Interviewer: The target is a bacterial NlpC/P60 domain-containing protein: MGRLEETKNIMENVAWSFHGLPYIWGGDDPMKGFDCSGFVIEILKSVALLPRKGDWTAQGLYNRFLITHQTQAEPEFGCLAFWHSPWGEETDKIVHVEFCLNDFLTMGASGGGSKTKTEEDASAQNAYIKVRPIRQTNLKTIINVLKRLE

The starting binder is: QLRLLLRFQRFRKLLEEARDEFKKIYAEFKAKNPGFGFNDPDNPEPHERLNRLFEEAQERFDKKFEEIKKQ

Co-folded model of the target and the binder:
């Protein structure tokens, strides 16, 4: 059994185990977790690509992996897809991240935002872990966390 | 007690079935559309068809998920 194949199986199982659940991340604010990164962080921690302790924003994940892992034009399983801000002066700012299941689909927490502060807000906004085609609008970078730079 | 265990088992089964269904949809779509690429701005229609297939699959999942939550 190859170590890479085992890693992919663990990541896939962890990702799918959260399908359909509202993702709530943060201590005293149950809705703070809809900044998307928490879902991806759990997958990455499951295979030791992140330390067991720690928390990262989407921008933090981008900064961390951009300098250590391969970027790609096309997604594949194990990539992270990063989106930049839709506002003009903030196009360098990373605001969203999702996990690539293959060359077409991502899984991630979507539908929420800075105003998604309660579980009731999440329900009203369809802010839950879902599988979607990779959105092209504002897509900035795809990083393969299974391919380190040499 | 038993009720919670049965709900957990139903959620697990649903999650496995959804994973398998999403994989099957994609595999079948690619088989019928062998030239399909990740992004083709000159021919968006196949991408849009696949989006609708996954939206429908997500709706089926959401309905079943809510049914289990109500038990």
């Amino acid at each position: 059994m190859g170590r890479l194949e085992e890693t992919k199986n663990i990541m896939e199982n962890v990702a799918w185990s959260f399908h359909g659940l509202p993702y709530i991340w943060g201590g005293d604010d149950p809705m703070k977790g809809f900044d998307c990164s928490g879902f991806v962080i759990e997958i990455l921690k499951s295979v030791a690509l992140l330390p067991r302790k720690g928390d990262w924003t989407a921008q933090g994940l981008y900064n961390r992996f951009l300098i250590t892992h391969q970027t790609q034009a096309e997604p594949e399983f194990g990539c992270l897809a990063f989106w930049h801000s839709p506002w003009g002066e903030e196009t360098d700012k990373i605001v969203h991240v999702e996990f690539c299941l293959n060359d077409f689909l991502t899984m991630g927490a979507s539908g929420g935002g800075s105003k998604t502060k309660t579980e009731e807000d999440a329900s009203a906004q369809n802010a839950y872990i879902k599988v979607r085609p990779i959105r092209q609008t504002n897509l900035k970078t795809i990083i393969n966390v299974l391919k380190r730079l040499e | 007690q038993l009720r919670l265990l049965l709900r957990f088992q139903r959620f697990r089964k649903l999650l496995e079935e959804a994973r398998d269904e999403f994989k099957k949809i994609y595999a079948e779509f690619k088989a019928k559309n062998p030239g399909f690429g990740f992004n083709d701005p000159d021919n968006p229609e196949p991408h849009e068809r696949l989006n609708r297939l996954f939206e429908e699959a997500q709706e089926r999942f959401d309905k079943k998920f809510e049914e289990i939550k109500k038990q």

Every structure and binding outcome here is a computed prediction, not a measurement.

Binder Phe54, in helix 2, rests against target Phe104 and Leu105. With Phe54Ile, would binding suffer?

Designer: No, predicted binding actually improves. Ile54 keeps target Leu105 and trades Phe104 for Val131 and Pro133, so a compact, branched side chain may suit this hydrophobic patch better. This variant becomes the template for further changes.

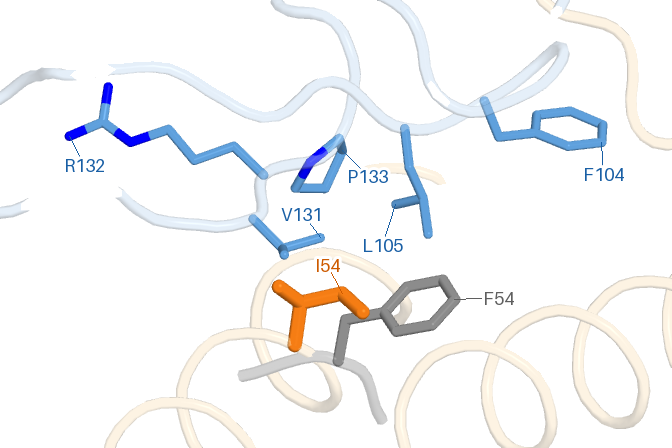
Phe54Ile near target Phe104, Leu105, Val131 and Pro133, with the old side chain gray, the new one orange and target residues blue. Here and below, any dashes link polar atoms that lie close in one sampled model; the description keeps to bonds found in a majority of the models.

Interviewer: Binder Leu15, in helix 1, touches target Ser17 and His19. Does Leu15Tyr disrupt association?

Designer: Yes, severely, in the prediction. No reliable bound arrangement emerges, so I can only suspect that the ring is too bulky here. The template stays.

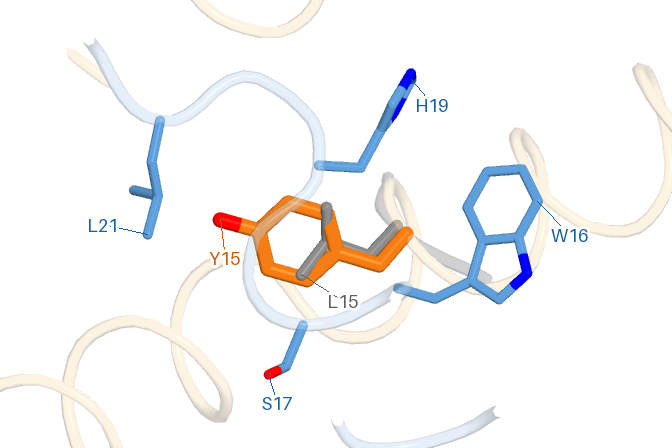
Leu15Tyr near target Trp16, Ser17 and His19.

Interviewer: Leu15Asn replaces that same leucine, while Asn51Lys changes a helix 2 residue touching target Pro133. Might this variant bind more poorly?

Designer: No, it should bind better, and both changes enter the template. Asn15 hydrogen-bonds to the backbone of target Trp16 and His19, and to the His19 side chain. Lys51 simply keeps the proline contact. The new bonds are a plausible cause, though the changes come together.

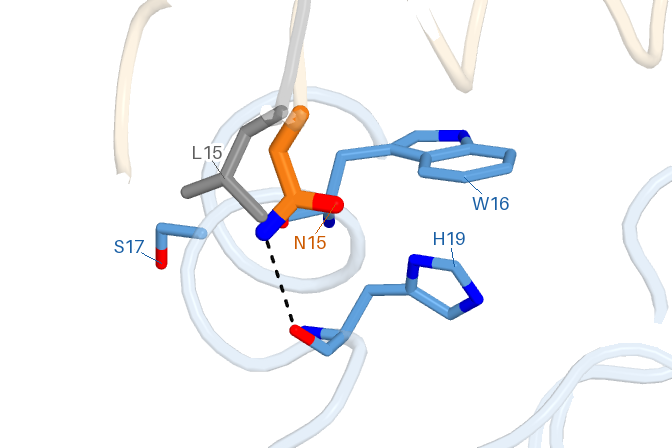
Leu15Asn beside target Trp16, Ser17 and His19.

Interviewer: Binder Phe22, in helix 1, lies against target Trp16 and Val131. Would binding suffer with Phe22Pro?

Designer: Yes, predicted binding suffers greatly, so the change is dropped. Pro22 keeps only target Val131, and binder Gln58 loses its hydrogen bond to target His19. Proline has little reach and no backbone NH, so it probably both leaves a gap and strains the helix.

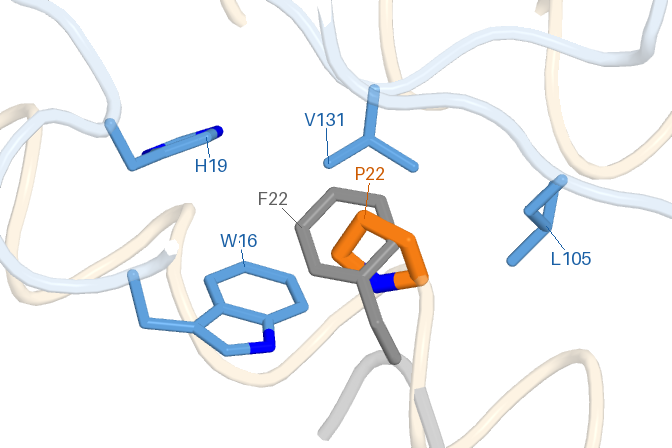
Phe22Pro near target Trp16 and Val131.

Interviewer: Phe22Met comes with Gln58Glu in helix 2, where the glutamine touches target Lys130 and hydrogen-bonds to His19 and the Val131 backbone. Does the pair disrupt association?

Designer: No, modelled association is promoted, and both are kept. Met22 retains target Trp16 and Val131, while Glu58 preserves the glutamine's contacts and also presses against target His19. Binder Ala18 now meets target Trp16, and binder Phe29 meets target Phe104. Flexible methionine may let the helix settle, and glutamate may suit the nearby lysine's charge, but I cannot separate their effects.

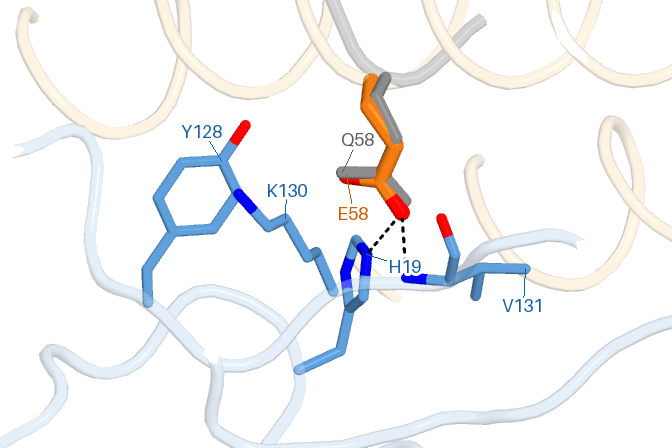
Gln58Glu among target His19, Lys130 and Val131.

Interviewer: Binder Lys23, in helix 1, forms a salt bridge with target Glu12. Phe38, in the binder's loop, nestles among target Pro75, Ile134, Gln136, Leu139 and Ile142. Might Lys23Arg with Phe38Val bind more poorly?

Designer: Yes, poorer binding is expected, and neither is kept. Arg23 preserves the salt bridge, but Val38 touches only target Phe104. The likelier culprit is valine, which seems too short for that largely hydrophobic pocket.

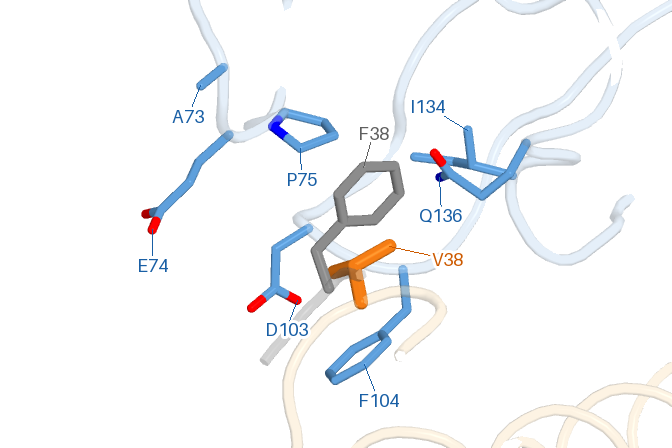
Phe38Val with target Pro75, Phe104, Ile134 and Gln136.

Interviewer: Binder Asn15 hydrogen-bonds to target Trp16 and His19. Would binding suffer with Asn15Ala?

Designer: Yes, predicted binding suffers. Ala15 only grazes those residues, and the hydrogen bonds vanish. This lone change suggests that asparagine's amide matters, so Asn15 stays.

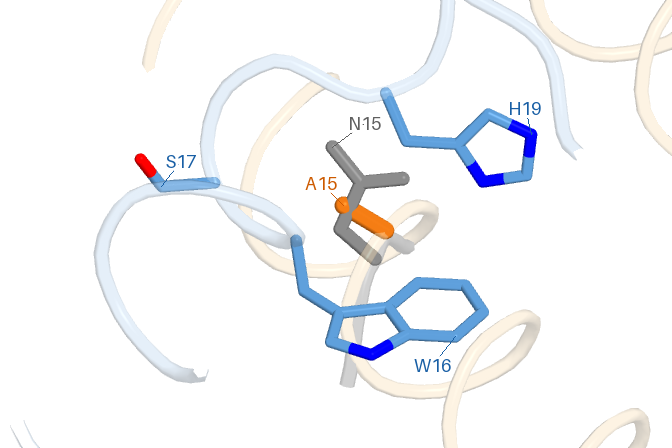
Asn15Ala beside target Trp16 and His19.

Interviewer: Asn15Gln lengthens that side chain, and Glu58Met replaces the binder's hydrogen-bonding partner for target His19 and Val131. Do they disrupt association?

Designer: Yes, computed association weakens, and the template stands. Gln15 bonds to the backbone of target Ser17 and His19 but loses the bond to the histidine ring. Met58 touches target His19 and Val131 without hydrogen bonds. Either loss of polar pairing could be responsible.

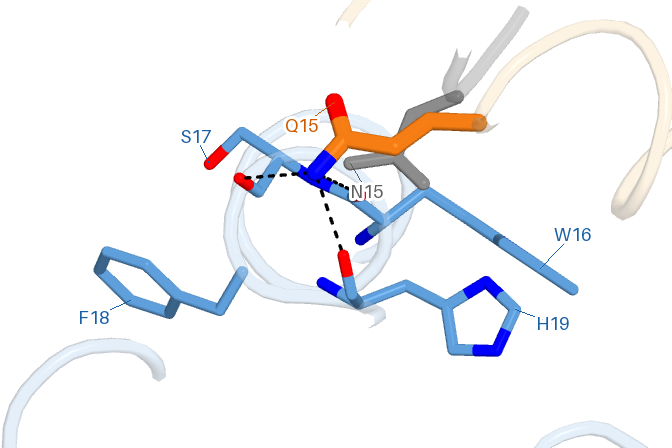
Asn15Gln near target Trp16, Ser17 and His19.

Interviewer: Binder Phe8, in helix 1, touches target Met31, and binder Leu50, in helix 2, covers target Phe104 and Leu105. Might Phe8Trp with Leu50Gln bind more poorly?

Designer: Yes, it should bind less well, so both are set aside. Trp8 finds no lasting contact, and Gln50 retains only target Phe104. A polar amide may suit that greasy patch poorly, though the lost methionine contact could also count.

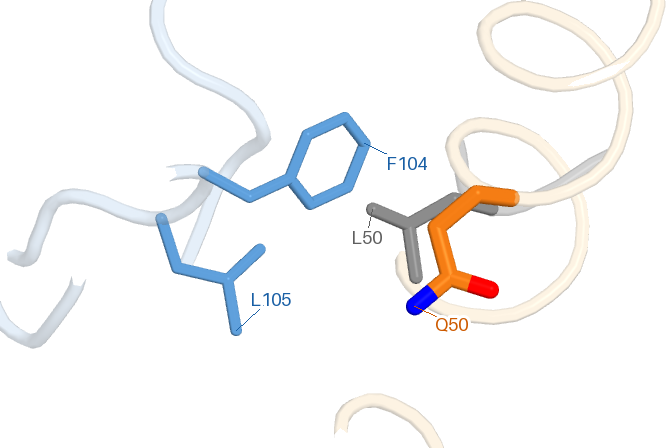
Leu50Gln beside target Phe104 and Leu105.

Interviewer: In binder helix 2, Asp62 touches target Tyr128, and Lys69 forms a salt bridge with target Glu119. Would binding suffer with Asp62Leu and Lys69Tyr?

Designer: No, it is predicted to hold steady. Leu62 still meets the target tyrosine, and Tyr69 hydrogen-bonds to the glutamate. Keeping both partners may explain the tie. The template is unchanged.

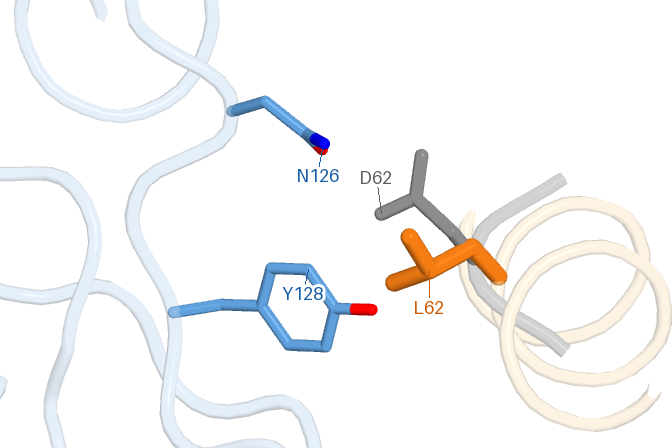
Asp62Leu near target Asn126 and Tyr128.

Interviewer: Binder Glu66, also in helix 2, has no consistent target contact. Does Glu66Gln disrupt association?

Designer: No, modelled association is essentially unaffected. Gln66 merely brushes target Tyr128, so charge probably matters little at this edge. The template keeps Glu66.

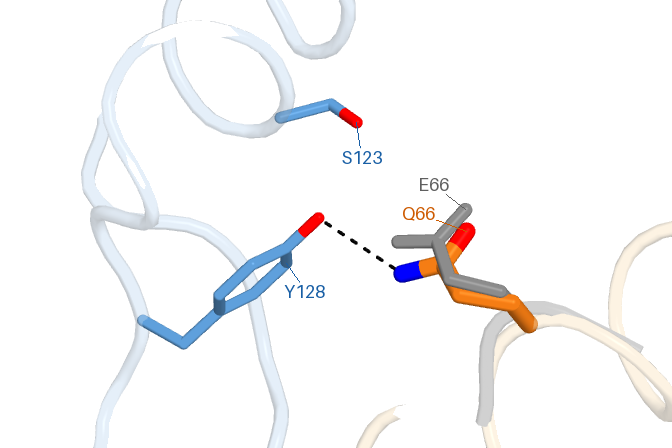
Glu66Gln near target Ser123 and Tyr128.

Interviewer: Binder Phe29, in helix 1, touches target Phe104; binder Asn39, in the loop, touches target Gln136; and binder Ile54 meets target Leu105, Val131 and Pro133. Might Phe29His, Asn39Asp and Ile54Val together bind more poorly?

Designer: No, this variant should bind better, and it becomes the template. His29 keeps target Phe104, and Val54 keeps target Val131 and Pro133. Asp39 adds contact with target Arg135 and a hydrogen bond to the Gln136 backbone. That may anchor the loop, but no single change can take the credit.

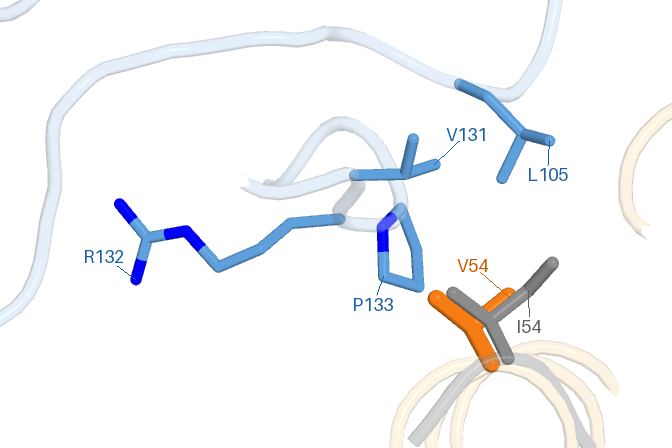
Ile54Val among target Leu105, Val131 and Pro133.

Interviewer: Binder Tyr26, in helix 1, lies along target Asn102, Asp103 and Phe104, hydrogen-bonding to the aspartate. Binder Phe65, in helix 2, touches target His19 and Gly20. Would binding suffer with Tyr26Val and Phe65Arg?

Designer: No, predicted binding stays about level, and the template remains. Val26 contacts target Phe104 and Leu105, while Arg65 keeps target Gly20 and hydrogen-bonds to His19. These new interactions may offset the loss of tyrosine's bond.

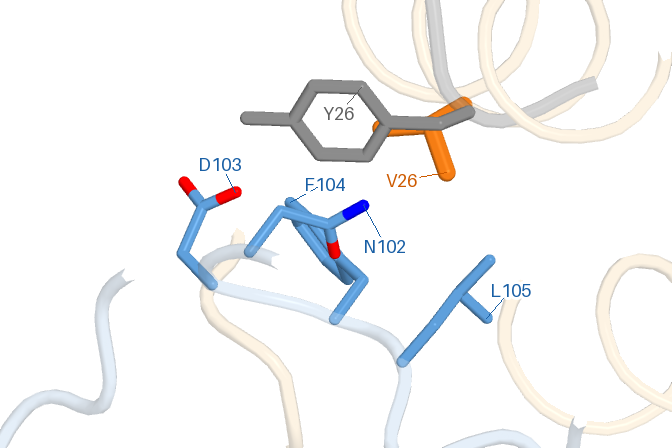
Tyr26Val beside target Asn102, Asp103, Phe104 and Leu105.

Interviewer: Binder Arg19, in helix 1, leans on target Glu12 and Trp16. Does Arg19Tyr disrupt association?

Designer: Yes, association is predicted to weaken, so Arg19 stays. Tyr19 keeps both contacts and even hydrogen-bonds to target Glu12, but binder Lys23 loses its salt bridge there. That glutamate may prefer positively charged neighbors.

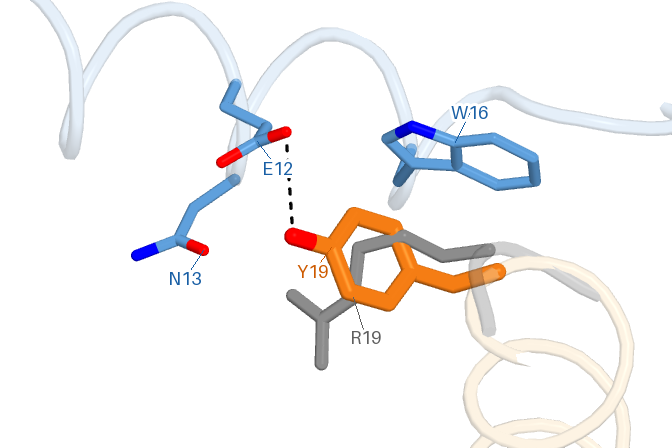
Arg19Tyr near target Glu12 and Trp16.

Interviewer: Tyr26Phe removes just the binder hydroxyl that bonds to target Asp103. Might this variant bind more poorly?

Designer: Yes, poorer binding is expected, and Tyr26 is retained. Phe26 keeps target Asn102 and Phe104 but loses Asp103. The hydroxyl therefore seems useful, although the earlier valine variant manages without it, perhaps through different packing or its accompanying arginine.

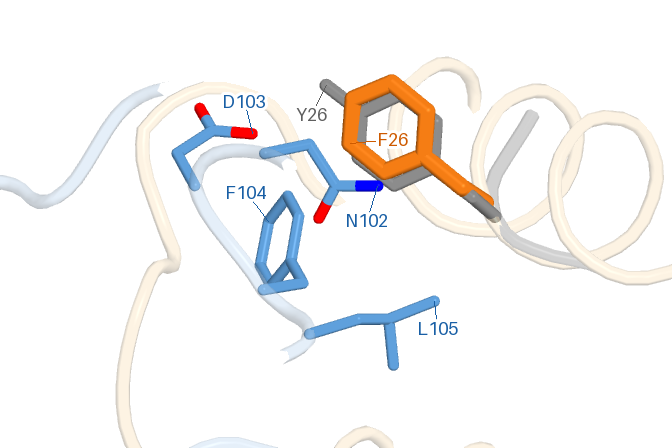
Tyr26Phe beside target Asn102, Asp103 and Phe104.

Interviewer: In this template, binder loop residue Phe36 has no stable target contact, and binder Asp62 only skims target Asn126 and Tyr128. Would binding suffer with Phe36Arg and Asp62Leu?

Designer: No, computed binding holds steady, and neither is adopted. Arg36 grazes target Phe104, and Leu62 rests on target Tyr128. Both positions seem peripheral enough to tolerate these changes.

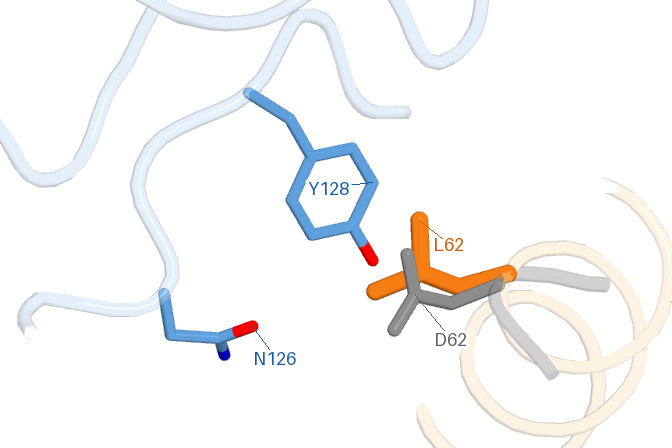
Asp62Leu with target Asn126 and Tyr128.

Interviewer: Binder His29 touches target Phe104, while binder Phe36 still lacks a steady partner. Does His29Val with Phe36Tyr disrupt association?

Designer: Yes, modelled association is disrupted, and both are dropped. Tyr36 reaches target Phe104, but binder Val29 and Phe38 lose touch with it, and binder Asp39 loses its bond to the target Gln136 backbone. The loop may be shifting, through either change.

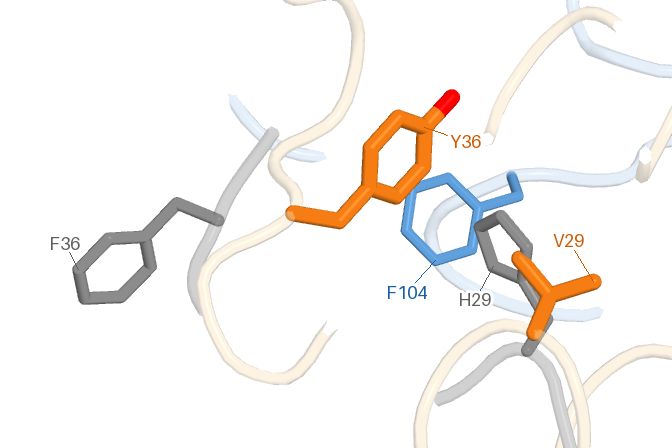
Phe36Tyr and His29Val near target Phe104, with the old binder laid onto the new pose.

Interviewer: Which design comes out best overall?

Designer: The template carrying Leu15Asn, Phe22Met, Phe29His, Asn39Asp, Asn51Lys, Phe54Val and Gln58Glu. It is predicted to bind far better than the starting binder, with a confidently modelled interface.

Its sequence is: QLRLLLRFQRFRKLNEEARDEMKKIYAEHKAKNPGFGFDDPDNPEPHERLKRLVEEAEERFDKKFEEIKKQ

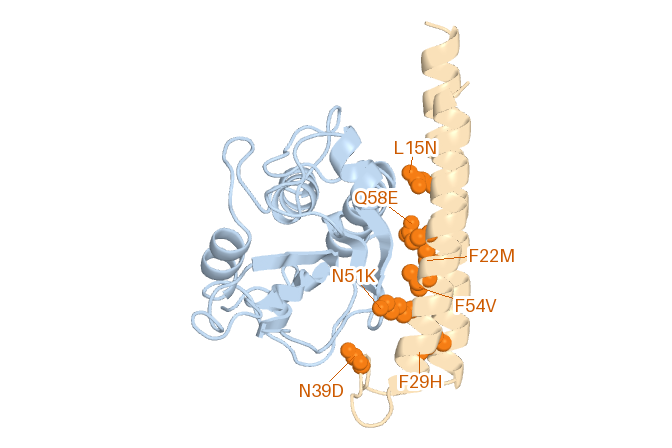
The whole final complex, with the target pale blue, the binder pale orange and side chains that differ from the start as orange spheres.

Interviewer: What does this target want from a binder?

Designer: The predictions favor well-fitted hydrophobic packing bordered by precise polar contacts. Around target His19, they favor hydrogen-bonding side chains: asparagine at binder position 15 and, less certainly, glutamate at 58. Across target Trp16, Phe104, Leu105, Val131 and Pro133, they favor the binder's flexible Met22, nonpolar Leu50 and a compact, branched residue at 54.

In the binder's loop, the preference is for a large hydrophobe like Phe38 to reach target Pro75 and Ile134, with Asp39 bonding to the target Gln136 backbone. Along helix 1, binder Tyr26 and Lys30 pair with target Asp103, binder His29 rests on target Phe104, and the binder's positive Arg19 and Lys23 face target Glu12. Several of these preferences rest on combined changes or on contacts alone, while binder positions 62, 65, 66 and 69 appear more forgiving.

Above all, the predictions argue against tyrosine at binder position 15 and proline at 22. They also disfavor alanine at 15, tyrosine at 19 and phenylalanine at 26, and probably a small residue at 38 or a polar one at 50.